# Fitting a minibinder to a tetratricopeptide repeat protein

The site on this Oceanospirillaceae tetratricopeptide repeat protein mixes two kinds of chemistry. Its helices expose a patch of aliphatic and aromatic side chains, bordered by arginines, a lysine and an acidic loop. A binder must cover that patch while leaving the nearby charges paired or solvated.

Target sequence: MAADNGSTRALSVYGHLLHFRGEDVQNKIQGAIYLQRAADQGDMKAQYQMGRVFEDGFEHYFQPNAEKSYHYYAAAAGQGHQLAIRRLIEANEKGELGIEVNEQEAERWSQALPDLPSAR

Starting 68-residue binder: SPPSPEELDRRLRAFFRALARNPGPAEPFILISWRFLRRNGYLADVPEDASPEERIDAIDRLLDEWEQ

The predicted pose of the binder on its target:
Amino acid sequence: MAADNGSTRALSVYGHLLHFRGEDVQNKIQGAIYLQRAADQGDMKAQYQMGRVFEDGFEHYFQPNAEKSYHYYAAAAGQGHQLAIRRLIEANEKGELGIEVNEQEAERWSQALPDLPSAR
Amino acid sequence: SPPSPEELDRRLRAFFRALARNPGPAEPFILISWRFLRRNGYLADVPEDASPEERIDAIDRLLDEWEQ
Repeated sequence: MAADNGSTRALSVYGHLLHFRGEDVQNKIQGAIYLQRAADQGDMKAQYQMGRVFEDGFEHYFQPNAEKSYHYYAAAAGQGHQLAIRRLIEANEKGELGIEVNEQEAERWSQALPDLPSAR
Repeated sequence: SPPSPEELDRRLRAFFRALARNPGPAEPFILISWRFLRRNGYLADVPEDASPEERIDAIDRLLDEWEQ
């Protein structure tokens, strides 16, 4: 078995390139698999992307899974990923991604954004 | 001298399709991608002797720019 796990950052970048710039479905699936591995190793950007992958599913390999989607978005948000934070705000306000409405949690995440237009 | 945006996109897709045909360890893949991107006018602001970590960071930054 070749060492295809360079650094977590290398795996994340590799997975991104395969998933977004590959054209063959099998290569895109392999890219998402590498992104998931990087996400599980703590890579913030890969965590955000896996939130999206499990929210929508991807082809025959990744089935939609709201619970996993929330998990990955929350991990990315906990590291300061701004788009993940915004997605968690929305999910908590509307009861999406398998959770019930939780206005306190949505407010907590709103306070984590550096530019907070509160007008929402 | 630089390719049009459409030509560059086509080159990138063909390159990554060919490269991904035989996926292997991430580090050689990153190095090959680094060299390809520089040949096409990207990442010129990064030193030629950048460390592996600096190369990864530069490509990651470029991906952010492309994905917006």

All structures, and all gains and losses in stability, are computed estimates rather than measurements. Each design is compared with the parent sequence, the best one so far, and mutations are always in the binder.

## The central patch and its basic edge

The first design has glycine in place of Ala26, a helix 2 residue resting against target Ala10 and Tyr14. The mutation is predicted to destabilize the complex, and no reliable binding mode emerges. Losing the methyl group probably removes packing while making the backbone more flexible.

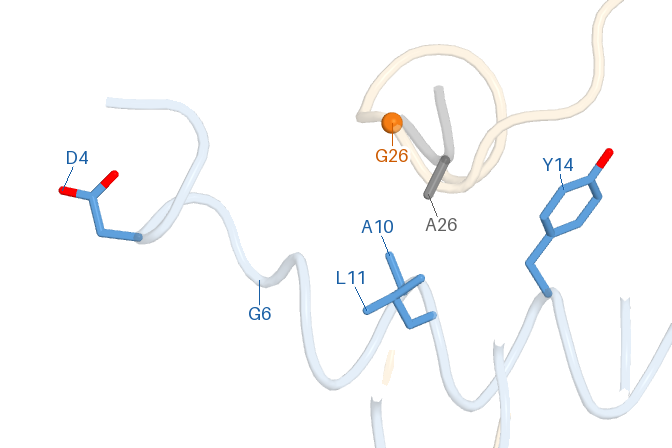
Glycine in place of Ala26 near target Ala10 and Tyr14, with the old side chain gray, the new one orange and target residues blue. Dashes in these pictures mark polar contacts in a single prediction; the text goes by what most predictions agree on, which may be fewer bonds.

In helix 3, asparagine in place of Leu63 comes with valine in place of Asp64. The leucine lies against target His16 and Leu17, and the aspartate forms a salt bridge with target Lys45. The prediction is a less stable complex of uncertain geometry. Lost hydrophobic cover, lost charge pairing or both could be responsible.

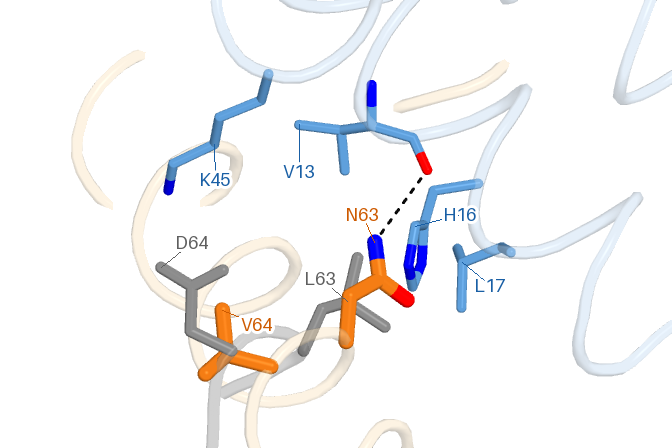
Asparagine in place of Leu63 and valine in place of Asp64, with target His16, Leu17 and Lys45.

Asparagine in place of Leu63 is next paired with alanine in place of Gly24, a loop residue whose backbone hydrogen-bonds to target Tyr14. This combination is predicted to destabilize the complex, leaving the binder's position unclear. The shared asparagine may suit target Leu17 poorly, but alanine could also strain the loop.

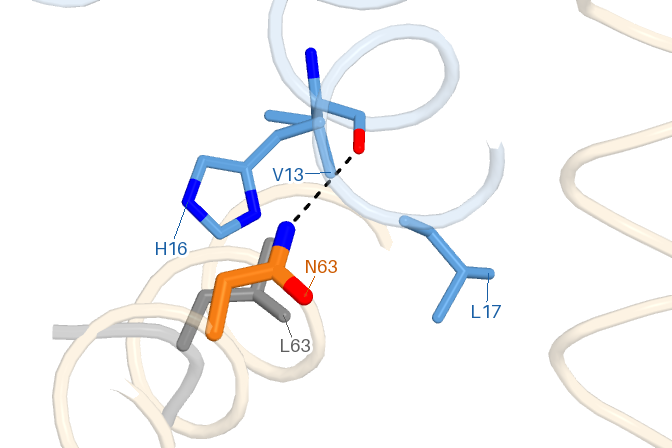
Asparagine in place of Leu63, beside target Val13, His16 and Leu17.

Glutamine in place of Ser33 alters a helix 2 residue that only grazes target Leu17. Computed stability falls, with no dependable docking arrangement. So light a contact explains little, though a longer polar side chain may be hard to accommodate here.

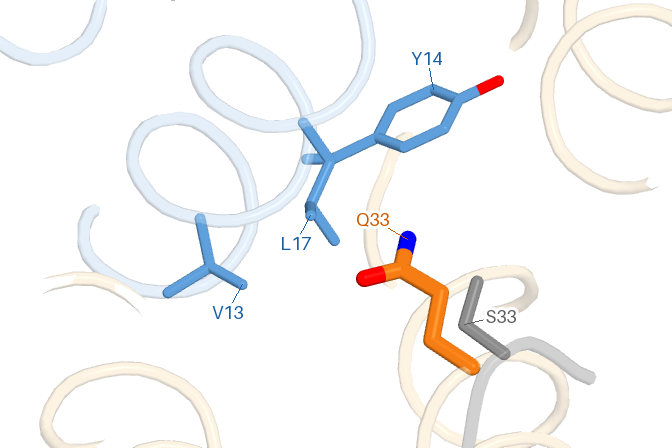
Glutamine in place of Ser33, near target Val13, Tyr14 and Leu17.

Another design carries lysine in place of both Ala26 and Asp60. The alanine meets target Ala10 and Tyr14, while the helix 3 aspartate pairs with target Arg9 and Lys45 and touches Val13. Strong destabilization is predicted, and the binder cannot be placed reliably. Lys26 may crowd the nonpolar patch, and Lys60 would likely repel its basic neighbors.

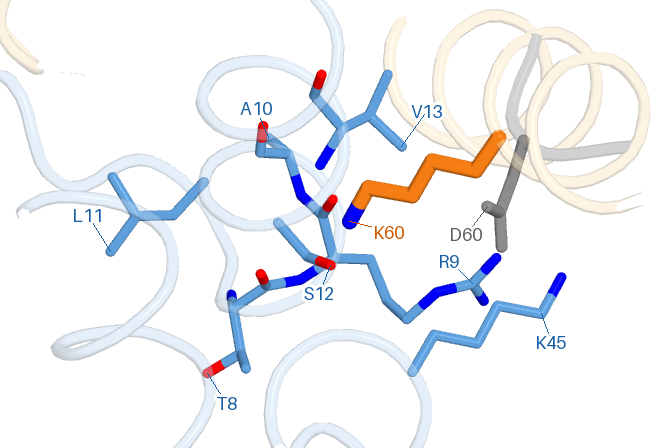
Lysine in place of Asp60, overlaid on the parent's pose near target Arg9, Val13 and Lys45.

Isoleucine in place of Glu27, which touches target Gly6 from helix 2, accompanies proline in place of Ile59, which meets target Val13 from helix 3. Together they are predicted to destabilize the complex greatly, yielding no trustworthy arrangement. A proline within helix 3 could break its backbone hydrogen bonding, although the isoleucine may also contribute.

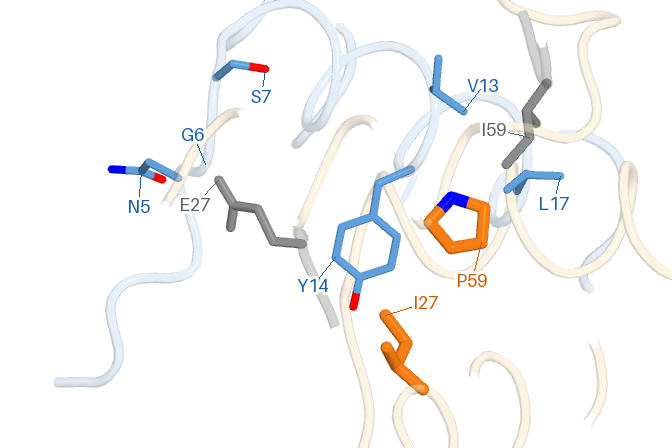
Isoleucine in place of Glu27 and proline in place of Ile59, overlaid on the parent's pose near target Gly6, Ser7 and Val13.

Phenylalanine in place of Asn22, a loop residue without a lasting target contact, is combined with proline in place of Ala26, beside target Ala10 and Tyr14. The pair is predicted to stabilize the complex and enters the parent sequence.

Pro26 keeps the alanine's partners and adds target Leu11, while Phe22 makes no persistent contact. Binder Gly24 switches its hydrogen bond from target Tyr14 to Tyr34, binder Leu19 reaches Tyr14, and binder Phe29 leaves target Leu17. Unlike glycine or lysine, proline offers a compact, rigid, nonpolar ring, which plausibly suits the start of a helix. Its effect is not separated from that of Phe22.

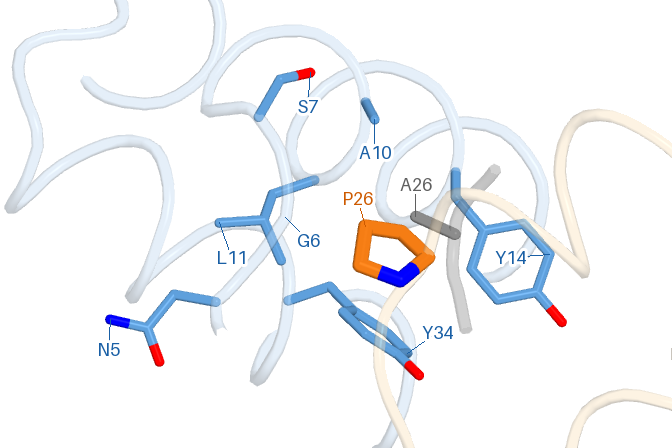
Proline in place of Ala26, among target Ala10, Leu11, Tyr14 and Tyr34.

## The polar margins

Glutamate in place of Asp57 lengthens a helix 3 side chain that forms a salt bridge with target Arg9. The complex is predicted to lose stability. The bridge survives, but binder Leu19 leaves target Tyr14. The extra methylene may shift the binder, suggesting that reach matters as well as charge.

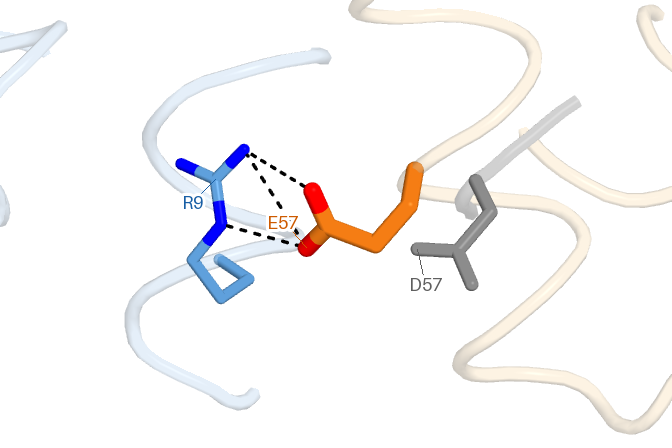
Glutamate in place of Asp57, beside target Arg9.

Valine in place of Glu27 comes with serine in place of Asp57, the partner of target Arg9. The glutamate now touches target Gly6 and Ala10 and hydrogen-bonds to the backbone of Ser7. A large predicted destabilization follows. Val27 has no lasting contact, Ser57 offers Arg9 only a hydrogen bond, and binder Leu19 and Ile59 lose their packing. Weaker polar anchoring probably loosens the wider interface.

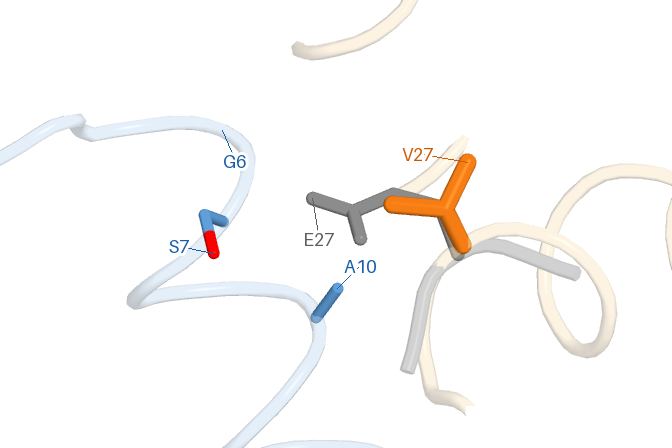
Valine in place of Glu27, near target Gly6, Ser7 and Ala10.

## Helix 1 and the neighboring surfaces

One design brings together leucine in place of Phe16, aspartate in place of Pro25 and leucine in place of Pro52. Phe16, in helix 1, sits against target Leu17, Leu18 and Arg21, whereas neither proline holds a steady contact. The set is predicted to stabilize the complex, and all three mutations carry forward.

Leu16 keeps the same partners, binder Leu12 now reaches target Arg21, and Asp25 and Leu52 remain uninvolved. The smaller leucine may let helix 1 settle closer, though the benefit could equally come from replacing the prolines.

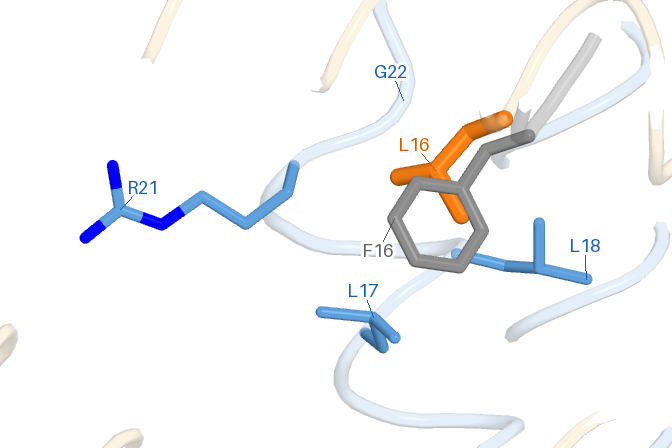
Leucine in place of Phe16, with target Leu17, Leu18, Arg21 and Gly22.

Next comes phenylalanine in place of both Ile30 and Asp64. From helix 2, the isoleucine contacts target Ala10, Val13 and Tyr14, while the aspartate pairs with target Lys45. The design is predicted to destabilize the complex severely, and its binding mode is unresolved. A ring may be too bulky at position 30, and one at 64 cannot supply a salt bridge.

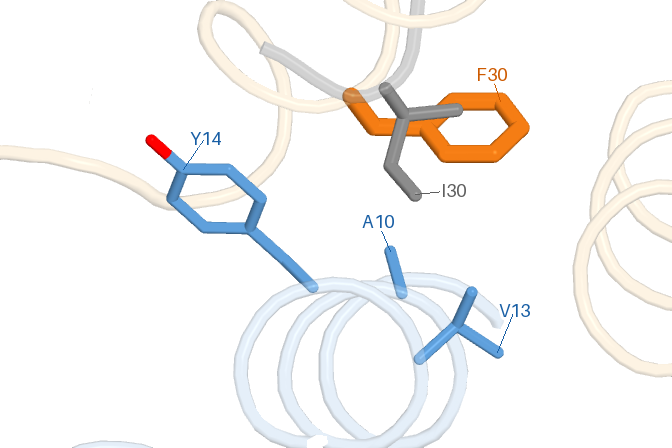
Phenylalanine in place of Ile30, beside target Ala10, Val13 and Tyr14.

Glutamine in place of Arg55 changes a helix 3 residue with no sustained target contact. It is predicted to stabilize the complex and joins the parent sequence. Gln55 also makes no steady contact, so the contacts leave the gain unexplained. Less positive charge near the target's basic edge is one possibility.

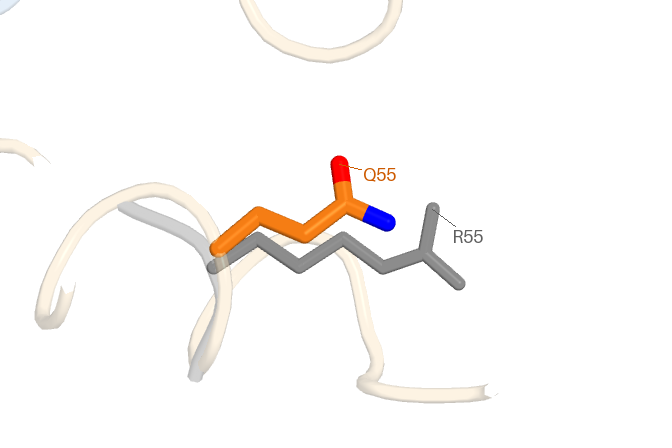
Glutamine in place of Arg55, with no target residue close enough to draw.

## Around target Val13

Alanine in place of both Arg17 and Ile56 is combined with valine in place of Ile59. The helix 1 arginine pairs with target Glu23. In helix 3, Ile56 covers target Arg9, Ala10 and Val13, and Ile59 also touches Val13. Predicted stability drops sharply. The salt bridge disappears, Ala56 reaches only Arg9, and Val59 still meets Val13. Lost charge pairing and thinner packing may both matter.

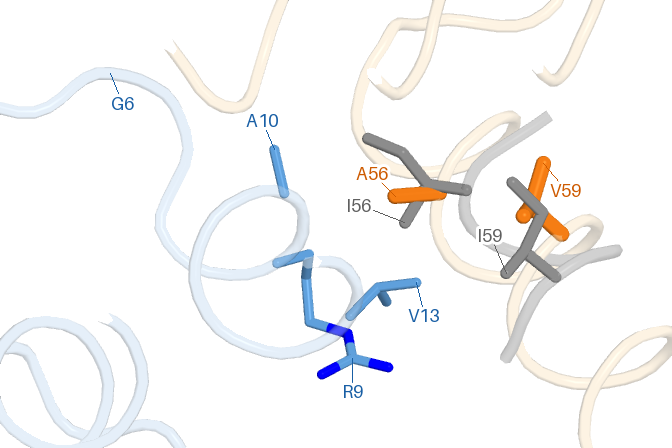
Alanine in place of Ile56 and valine in place of Ile59, with target Arg9, Ala10 and Val13.

Valine in place of Ile30 accompanies alanine in place of Ile56. Both isoleucines touch target Ala10 and Val13, with Ile30 also reaching Tyr14 and Ile56 reaching Arg9. These mutations are predicted to destabilize the complex heavily. Val30 retains only Ala10, which Ala56 no longer touches. The smaller side chains probably leave the patch underfilled.

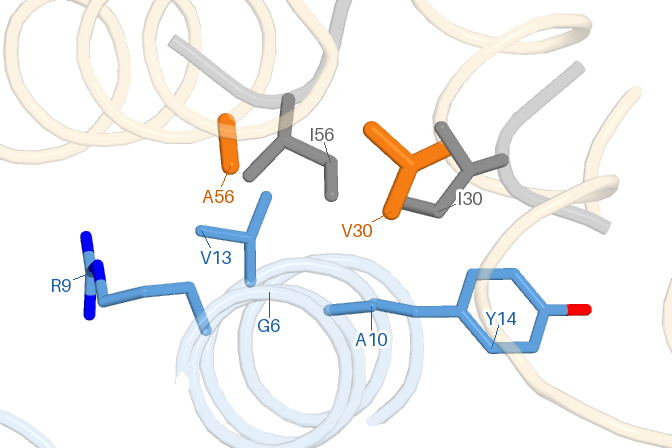
Valine in place of Ile30 and alanine in place of Ile56, near target Arg9, Ala10, Val13 and Tyr14.

Valine in place of Ile59, the neighbor of target Val13, is then tried alone. The predicted destabilization is large. Val59 still touches Val13, so the contacts do not account for it, but the missing carbon may loosen packing here or within the binder. This mutation could explain much of the loss in the earlier design that contains it.

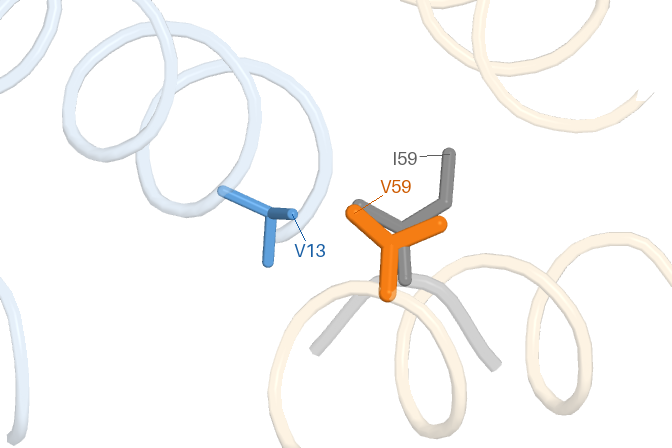
Valine in place of Ile59, beside target Val13.

Phenylalanine in place of Leu19, which meets target Tyr14 from helix 1, is paired with leucine in place of Asp60, the partner of target Arg9 and Lys45. The complex is predicted to be much less stable. Leu60 touches target Val13 and Lys45 but cannot form salt bridges. Phe19 makes a backbone hydrogen bond to target Tyr14, which gains binder Phe22 but loses Pro26. Unpaired charges and this rearrangement are both plausible causes.

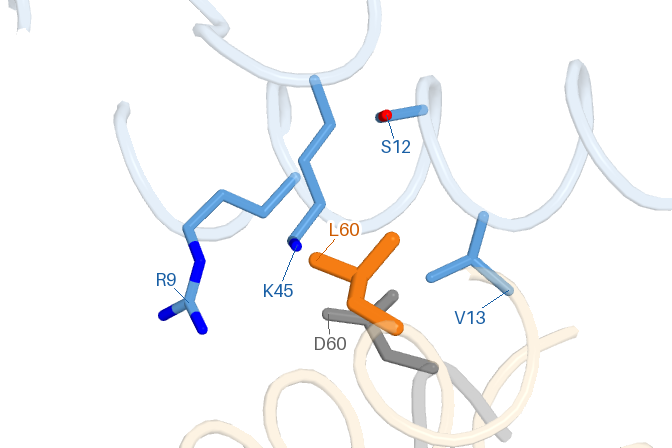
Leucine in place of Asp60, among target Arg9, Ser12, Val13 and Lys45.

## What the target wants

The best design carries Leu16, Phe22, Asp25, Pro26, Leu52 and Gln55. Its complex is modelled with confidence and is predicted to be far more stable than the starting one.

Final sequence: SPPSPEELDRRLRAFLRALARFPGDPEPFILISWRFLRRNGYLADVPEDASLEEQIDAIDRLLDEWEQ

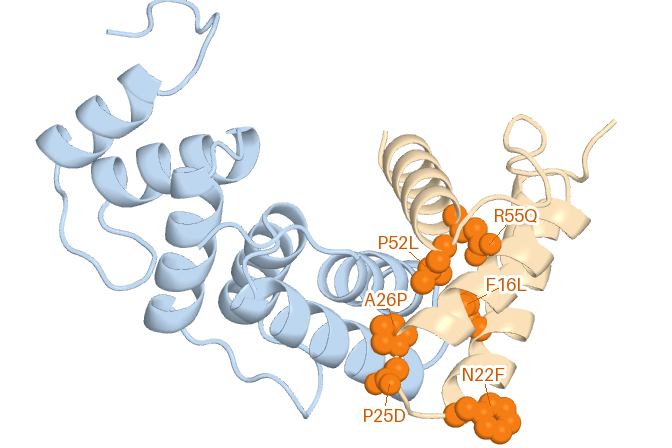
The whole final complex, with the target pale blue, the binder pale orange and side chains that differ from the start as orange spheres.

The predictions favor closely fitted nonpolar side chains over target Ala10, Val13 and Tyr14: proline at binder position 26 and isoleucine at 30, 56 and 59. Binder leucines at 16, 19 and 63 extend this cover across target Tyr14, Leu17 and Leu18.

Around that patch, they favor binder aspartates at 57, 60 and 64 facing target Arg9 and Lys45, glutamate at 27 by target Ser7, and neutral glutamine at 55. The best model also pairs binder Arg13 and Arg17 with target Glu23, and binder Asp9 with target Arg21.

The clearest mutations to avoid, each predicted to destabilize the complex alone, are glycine at 26, glutamine at 33, glutamate at 57 and valine at 59. Combined mutations also argue, less directly, against resizing the other central isoleucines, making position 63 polar or removing the acids that face the target's basic edge.